The target was a DUF4362 domain-containing protein from a Planococcus species, possibly a single domain of it.

Target sequence: MKKNWVLFLFSCLVLFGCQNDYASFPTSDTITERNLGKVGNLNRFQTFLKSFNKEQPDHVLILTYTTEGDPIYLDLQYDGKAIHFTRDMTEDEYGSFEVTETVCTELRKEESDKRVDYLLGDCEDQSQDTILVVIEH

Starting antibody Fv, numbered sequentially along each chain: VH: EVQLLESGGGLVQPGGSLRLSCAASGFTLTRDLLAWVRQAPGKGLEWVSLLRLFGDNNYYADSVKGRFTISRDNSKNTLFLQMNRLRVEDTAVYFCVRISSKGGLNVDLWGRGTLVTVSS VL: DIQMTQSPSTLSASVGDRVTMTCRASQTISDKLAWYQQKPGKAPKLLIYQASTLESGIPSRFSGSGSGTEFTLTISSLQPDDVATYYCQQSYRPLTFGLGTKVEIK

The two are predicted to dock like this:
């Protein structure tokens, strides 16, 4: 007896026509920090740290927010030697309309009494390190 | 060879819709900033829309907000502009563009353009 | 909204002349200013970005200067091939073109 196939019709119900999802970065590989020290998907970030230390390629997106609630995107593509870093600030209404790209070779931790900061450093064309993730004690 | 090729322009009545397509060749759209720029006949350049690298909150000029939608199909390496509720003032050549992020956002690759005429 | 005002709207000069045109922003845009050349029936071409950096392949007779609100494009010795309309564009917040300066040979 042959199995019956149920056809699922993918229907696009968008006000302005049929629209495929953008090729958005997988949510399973996205780390979020909406408020300082409140990190979503922290385990994925820890996996990225391990990949960096083992010199194994890895790719994550960090989504953080300005104090005004505007998103900032930090894309980290580790090729096993260096991290290709893109910062997208085009949704920051109070900052410049900007995208920057650089290559970085350092990922380190700095601890203080109240928090742990994870920083991206040794970046071409940048004099200051970038805070990626903050974990409050 | 790196290029952008627009299609889908034509004559449409006011209130109508058109969908513009832009096929990229020689590079992959997933990592590039892409946009639409238009030029009315005998007029200057006007910024229409920018596709964000990340997230879904794309940029639109005030003159087209709520009527136009920029989108991408990565499987087809193609950028789109869905234009609804077209007005006579939307008549222009529409350029698909790639934007570099060196010292600001600058257009480093232009398509040939496709003409959209909105006329009764 | 940052308005970009270009002047003059039309400029006539002789071959070999030094040509200067200006672009003024309604508020500071730092150095986030690009210049484009457009010939009739063609797409524009990037000349200068970040106010003063010459794009690869552009002749050295083109130069840009300025920051903040006042910007200048200069052609040191006008050539027949430079007959075109020139547009400035800011990317500080969000994105705006000027209305253009048309350059003609007299």

All structures and outcomes below were computed rather than measured, and remain unverified predictions.

The mutant H:p.Phe54Ser/L:p.Leu95Ile was far inferior by the score to the starting design, which remained the template (the running best). H:Phe54, in CDR-H2, had rested against target Leu61, Tyr73, Asp75, Thr86 and Asp88, and L:Leu95, in CDR-L3, against target Phe97. The mutant could not be placed reliably. Serine probably could not cover the aromatic ring's broad footprint, although either edit may have contributed.

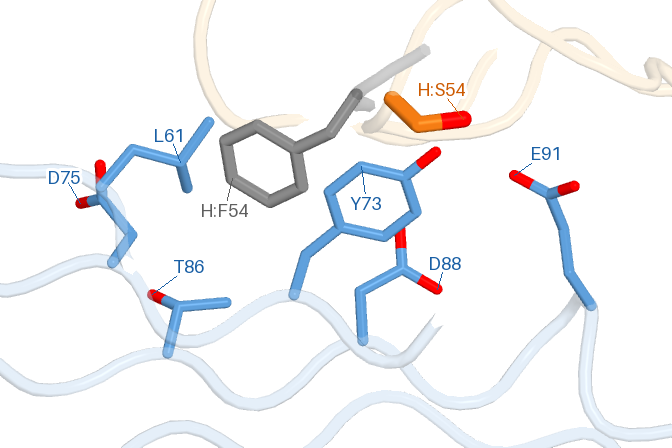
H:p.Phe54Ser overlaid on the template's pose near target Leu61, Tyr73 and Asp88, with the old side chain gray, the new orange and target residues blue. In every panel, a dashed line is a polar contact in that particular model; the text follows the consensus of the predictions, so the two can differ.

With H:p.Ser101Thr, predicted affinity increased, and this mutant became the template. Both residues at this CDR-H3 position lay against target Val99. Threonine's extra methyl group plausibly fitted the valine more snugly while adding little bulk.

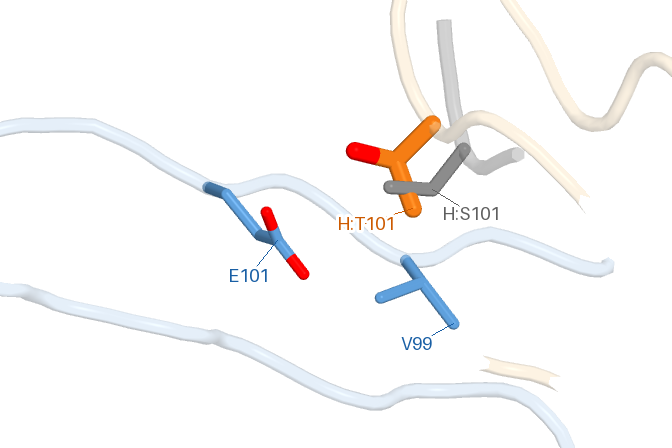
H:p.Ser101Thr beside target Val99 and Glu101.

L:p.Pro94Val decreased predicted affinity and was discarded. The CDR-L3 proline had packed against target Phe97, which valine only grazed, and L:Tyr92 lost contact with target Ser96. The proline ring may have both supplied a packing surface and held the loop in shape.

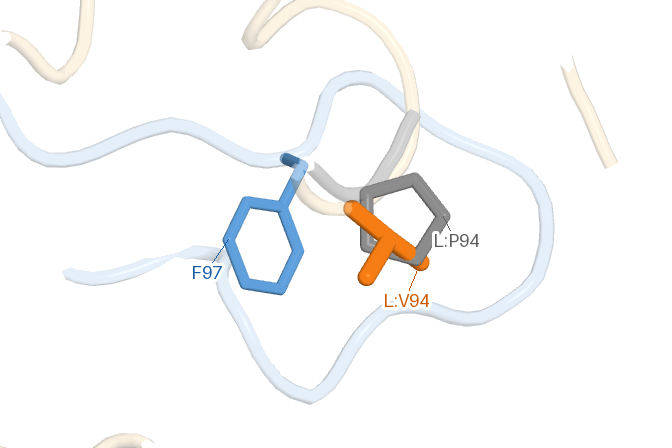
L:p.Pro94Val beside target Phe97, with the template overlaid on the new pose.

The pair H:p.Asp32Ser/L:p.Ile29Val proved superior by the score and was carried forward. These positions, in CDR-H1 and CDR-L1, made no stable target contact before or after, but L:Arg93 gained a hydrogen bond to the backbone of target Tyr94. The benefit was presumably indirect and could not be assigned to either edit.

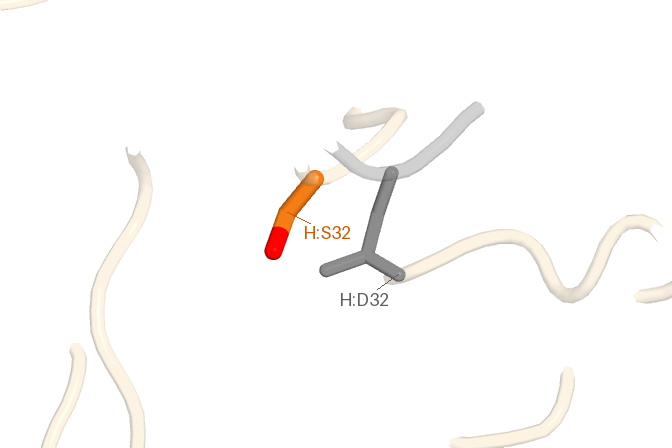
H:p.Asp32Ser, with no target residue near enough to draw.

The reversion H:p.Thr101Ser was inferior by the score, so threonine stayed. Serine still touched target Val99, but H:Tyr59 no longer packed against target Phe97. The preference for the methyl group thus held in a second background.

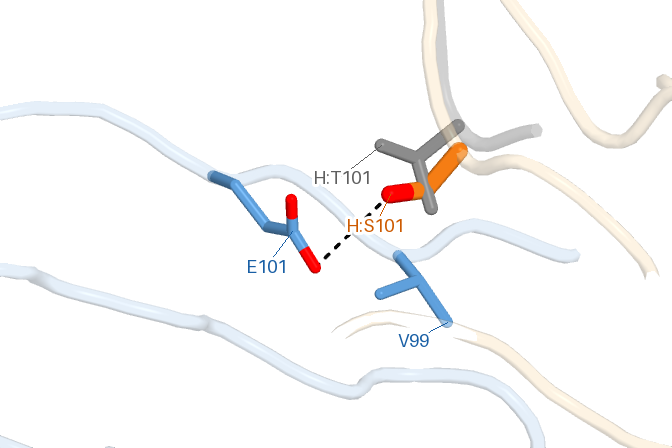
H:p.Thr101Ser beside target Val99 and Glu101.

Predicted affinity decreased sharply with H:p.Arg31Thr/H:p.Leu53Gly, which was not kept. H:Arg31, in CDR-H1, had formed a salt bridge with target Asp75 and a hydrogen bond with target Thr86, while H:Leu53, in CDR-H2, had brushed target Ala23, Thr86, Asp88 and Val99. No dependable binding mode emerged. Threonine lacks arginine's charge and reach, and glycine may have loosened the loop, but these effects were not separable.

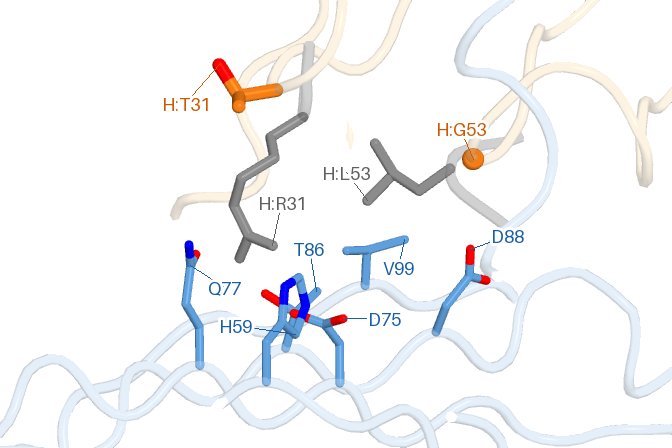
H:p.Arg31Thr/H:p.Leu53Gly overlaid on the template's pose near target Asp75, Thr86, Asp88 and Val99.

L:p.Ser30Tyr left predicted affinity essentially unchanged, and the template was retained. Neither side chain at this CDR-L1 position engaged the target consistently, so the added ring apparently found no partner.

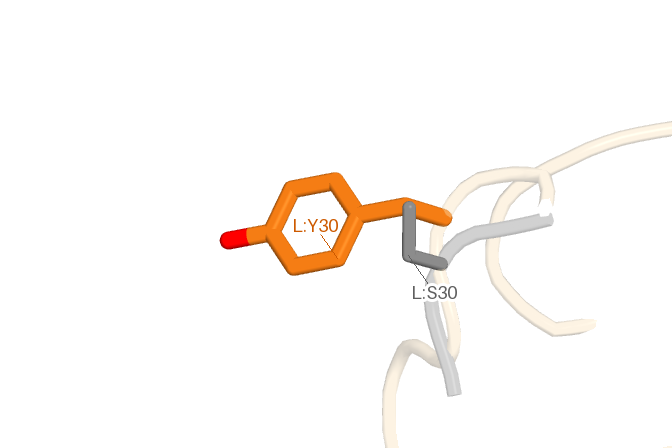
L:p.Ser30Tyr, with no target residue within drawing range.

H:p.Leu53Tyr/L:p.Ser91Asn was inferior by the score and was set aside. Where leucine had made only glancing contacts, H:Tyr53 packed against target Thr86 and Val99 and hydrogen-bonded to target Glu101. Framework residue H:Arg72 also gained contact with target Tyr22, while L:Asn91, in CDR-L3, merely skimmed target Phe97, as serine had. These contacts did not explain the decline, and neither edit was tested alone.

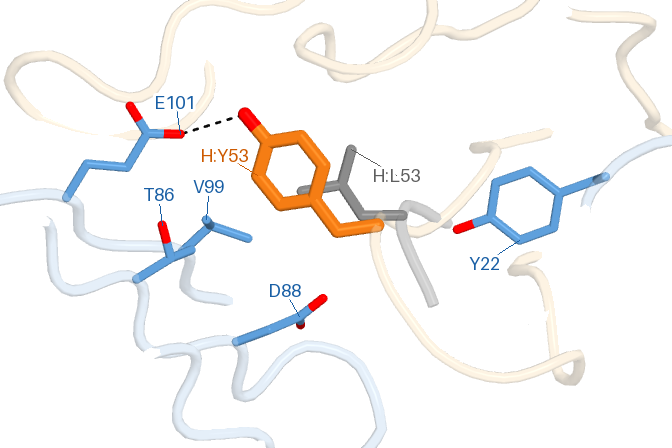
H:p.Leu53Tyr among target Tyr22, Thr86, Val99 and Glu101.

For H:p.Arg31Ser/H:p.Arg52Pro/H:p.Tyr59Met, predicted affinity decreased greatly, and the template stood. Besides the H:Arg31 bonds to target Asp75 and Thr86, the edits affected two CDR-H2 residues. H:Arg52 had hydrogen-bonded to the side chain and backbone of target Thr90 and packed against it and target Glu91, while H:Tyr59 had leaned on target Phe97. The mutant's position on the target was unresolved. Removing two positive charges facing an acidic surface was a plausible cause, as were strain from proline and loss of the aromatic ring.

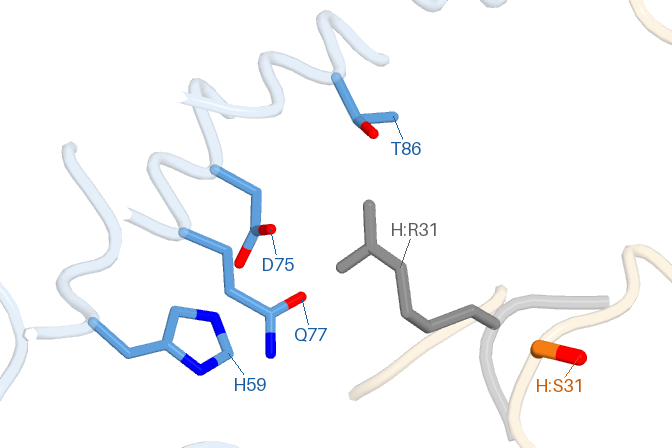
H:p.Arg31Ser overlaid on the template's pose near target His59, Asp75, Gln77 and Thr86.

H:p.Ile99Val/L:p.Glu55Gln/L:p.Leu95Pro was superior by the score and became the template. The first two positions, in CDR-H3 and CDR-L2, had no persistent target contact in either form. L:Pro95 packed against target Phe97, as leucine had. H:Leu50 now reached that ring too, although L:Arg93 lost its bond to the backbone of target Tyr94. The smaller, more rigid proline may have let the loops close around the phenylalanine, but the gain belonged to the three edits together.

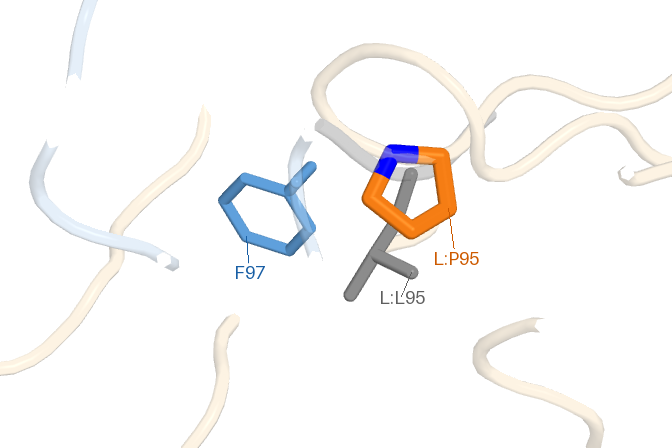
L:p.Leu95Pro beside target Phe97.

A large decrease in predicted affinity followed H:p.Gly55Phe/H:p.Leu105Ile, and both edits were dropped. In CDR-H2, glycine had lightly touched target Ala23 and Tyr73, whereas H:Phe55 packed against target Leu61, Leu63 and Tyr73. Neighbouring H:Phe54 gained a backbone hydrogen bond with target Phe25 but lost contact with target Asp88. In CDR-H3, H:Ile105 kept leucine's contact with target Phe97 but not with target Val99. The new ring may have displaced its loop, or isoleucine's branching may have spoiled the packing.

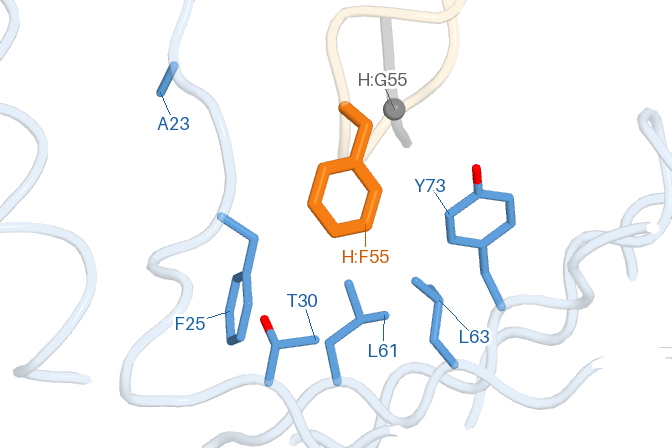
H:p.Gly55Phe among target Ala23, Phe25, Leu61, Leu63 and Tyr73.

H:p.Arg52Gln alone was far inferior by the score and was rejected. Arginine's hydrogen bonds to target Thr90 and packing against target Thr90 and Glu91 gave way to an uncertain binding mode. Glutamine can also donate hydrogen bonds, so arginine's length and positive charge probably mattered, consistent with the earlier mutant carrying proline here.

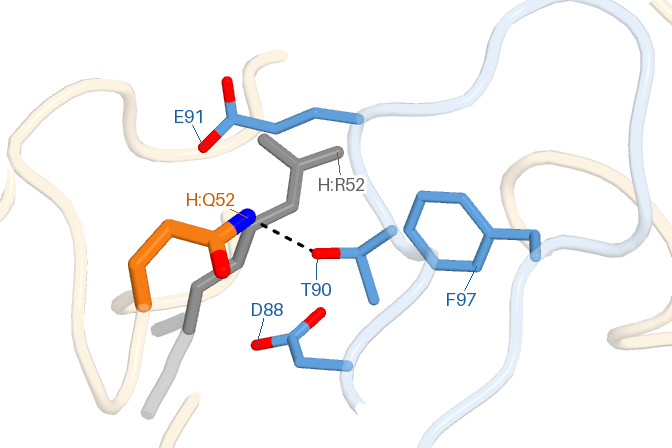
H:p.Arg52Gln overlaid near target Asp88, Thr90, Glu91 and Phe97.

H:p.Thr101Leu decreased predicted affinity steeply, leaving the template unchanged. Leucine retained the contact with target Val99 and extended to target Glu101, while H:Leu105 gained contact with target Glu98. A larger nonpolar group beside a carboxylate may have been costly, as may the loss of the hydroxyl. Taken with serine, this suggested a site suited to a small, branched, partly polar residue.

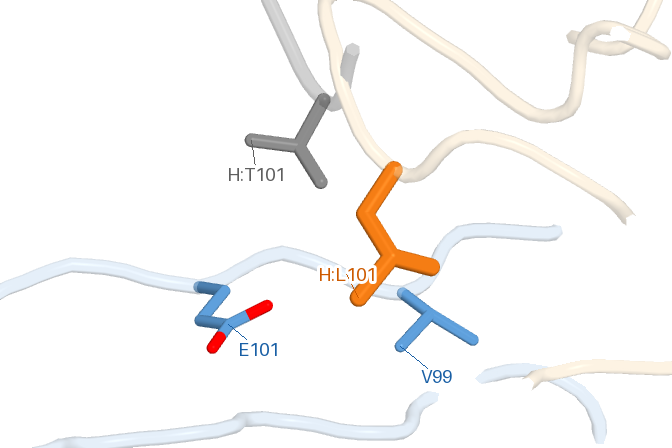
H:p.Thr101Leu beside target Val99 and Glu101.

H:p.Tyr59Ile/L:p.Pro94Leu was far inferior by the score and was not adopted. Both replacements still packed against target Phe97, but H:Asn57 lost its hydrogen bond and packing with target Glu91, and L:Tyr92 lost contact with target Ser96. Altered shapes around the ring may have shifted these neighbours. This agreed with the earlier valine result at L:Pro94, without isolating either edit.

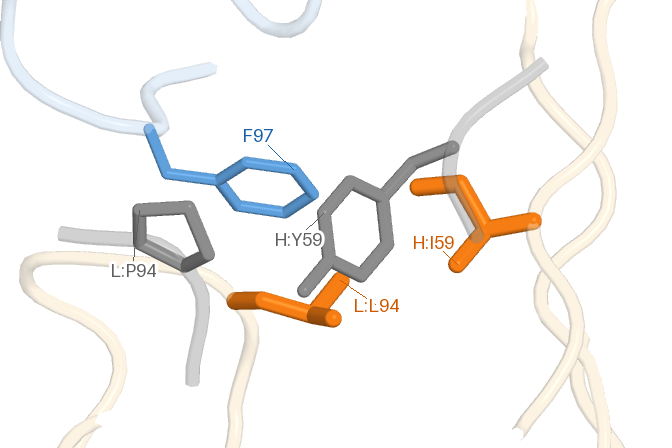
H:p.Tyr59Ile/L:p.Pro94Leu around target Phe97.

The best design carried H:p.Asp32Ser/H:p.Ile99Val/H:p.Ser101Thr/L:p.Ile29Val/L:p.Glu55Gln/L:p.Leu95Pro. It was far superior to the start by the score, and its interface was predicted with moderate confidence.

Final sequence: VH: EVQLLESGGGLVQPGGSLRLSCAASGFTLTRSLLAWVRQAPGKGLEWVSLLRLFGDNNYYADSVKGRFTISRDNSKNTLFLQMNRLRVEDTAVYFCVRVSTKGGLNVDLWGRGTLVTVSS VL: DIQMTQSPSTLSASVGDRVTMTCRASQTVSDKLAWYQQKPGKAPKLLIYQASTLQSGIPSRFSGSGSGTEFTLTISSLQPDDVATYYCQQSYRPPTFGLGTKVEIK

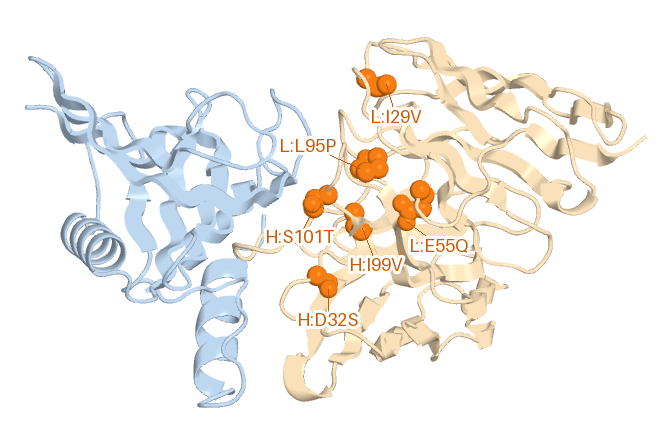
The final complex, with the target pale blue, the binder pale orange and side chains differing from the start as orange spheres.

The predictions favored enclosing target Phe97 with nonpolar and aromatic side chains: H:Leu50, H:Tyr59, H:Leu105, L:Pro94 and L:Pro95. Alongside these, L:Tyr92 and L:Arg93 hydrogen-bonded to the target backbone at Phe97 and Gly95, respectively. Target Val99 was best served by the compact H:Thr101, flanked by H:Leu33 and H:Leu105. The target loop at Thr90 and Glu91 favored the long, cationic H:Arg52, supported by polar H:Asn57, while the strand surface around target Tyr73 appeared to suit aromatic H:Phe54.

Single edits argued against glutamine at H:Arg52, valine at L:Pro94, and serine or leucine at H:Thr101. Combined edits suggested caution in shrinking H:Phe54, enlarging H:Leu53 or H:Gly55, or replacing H:Arg31, although its salt bridge was not among the final design's contacts. Overall, the predictions favored preserving the anchors and making modest adjustments around them over adding bulk to gain contacts.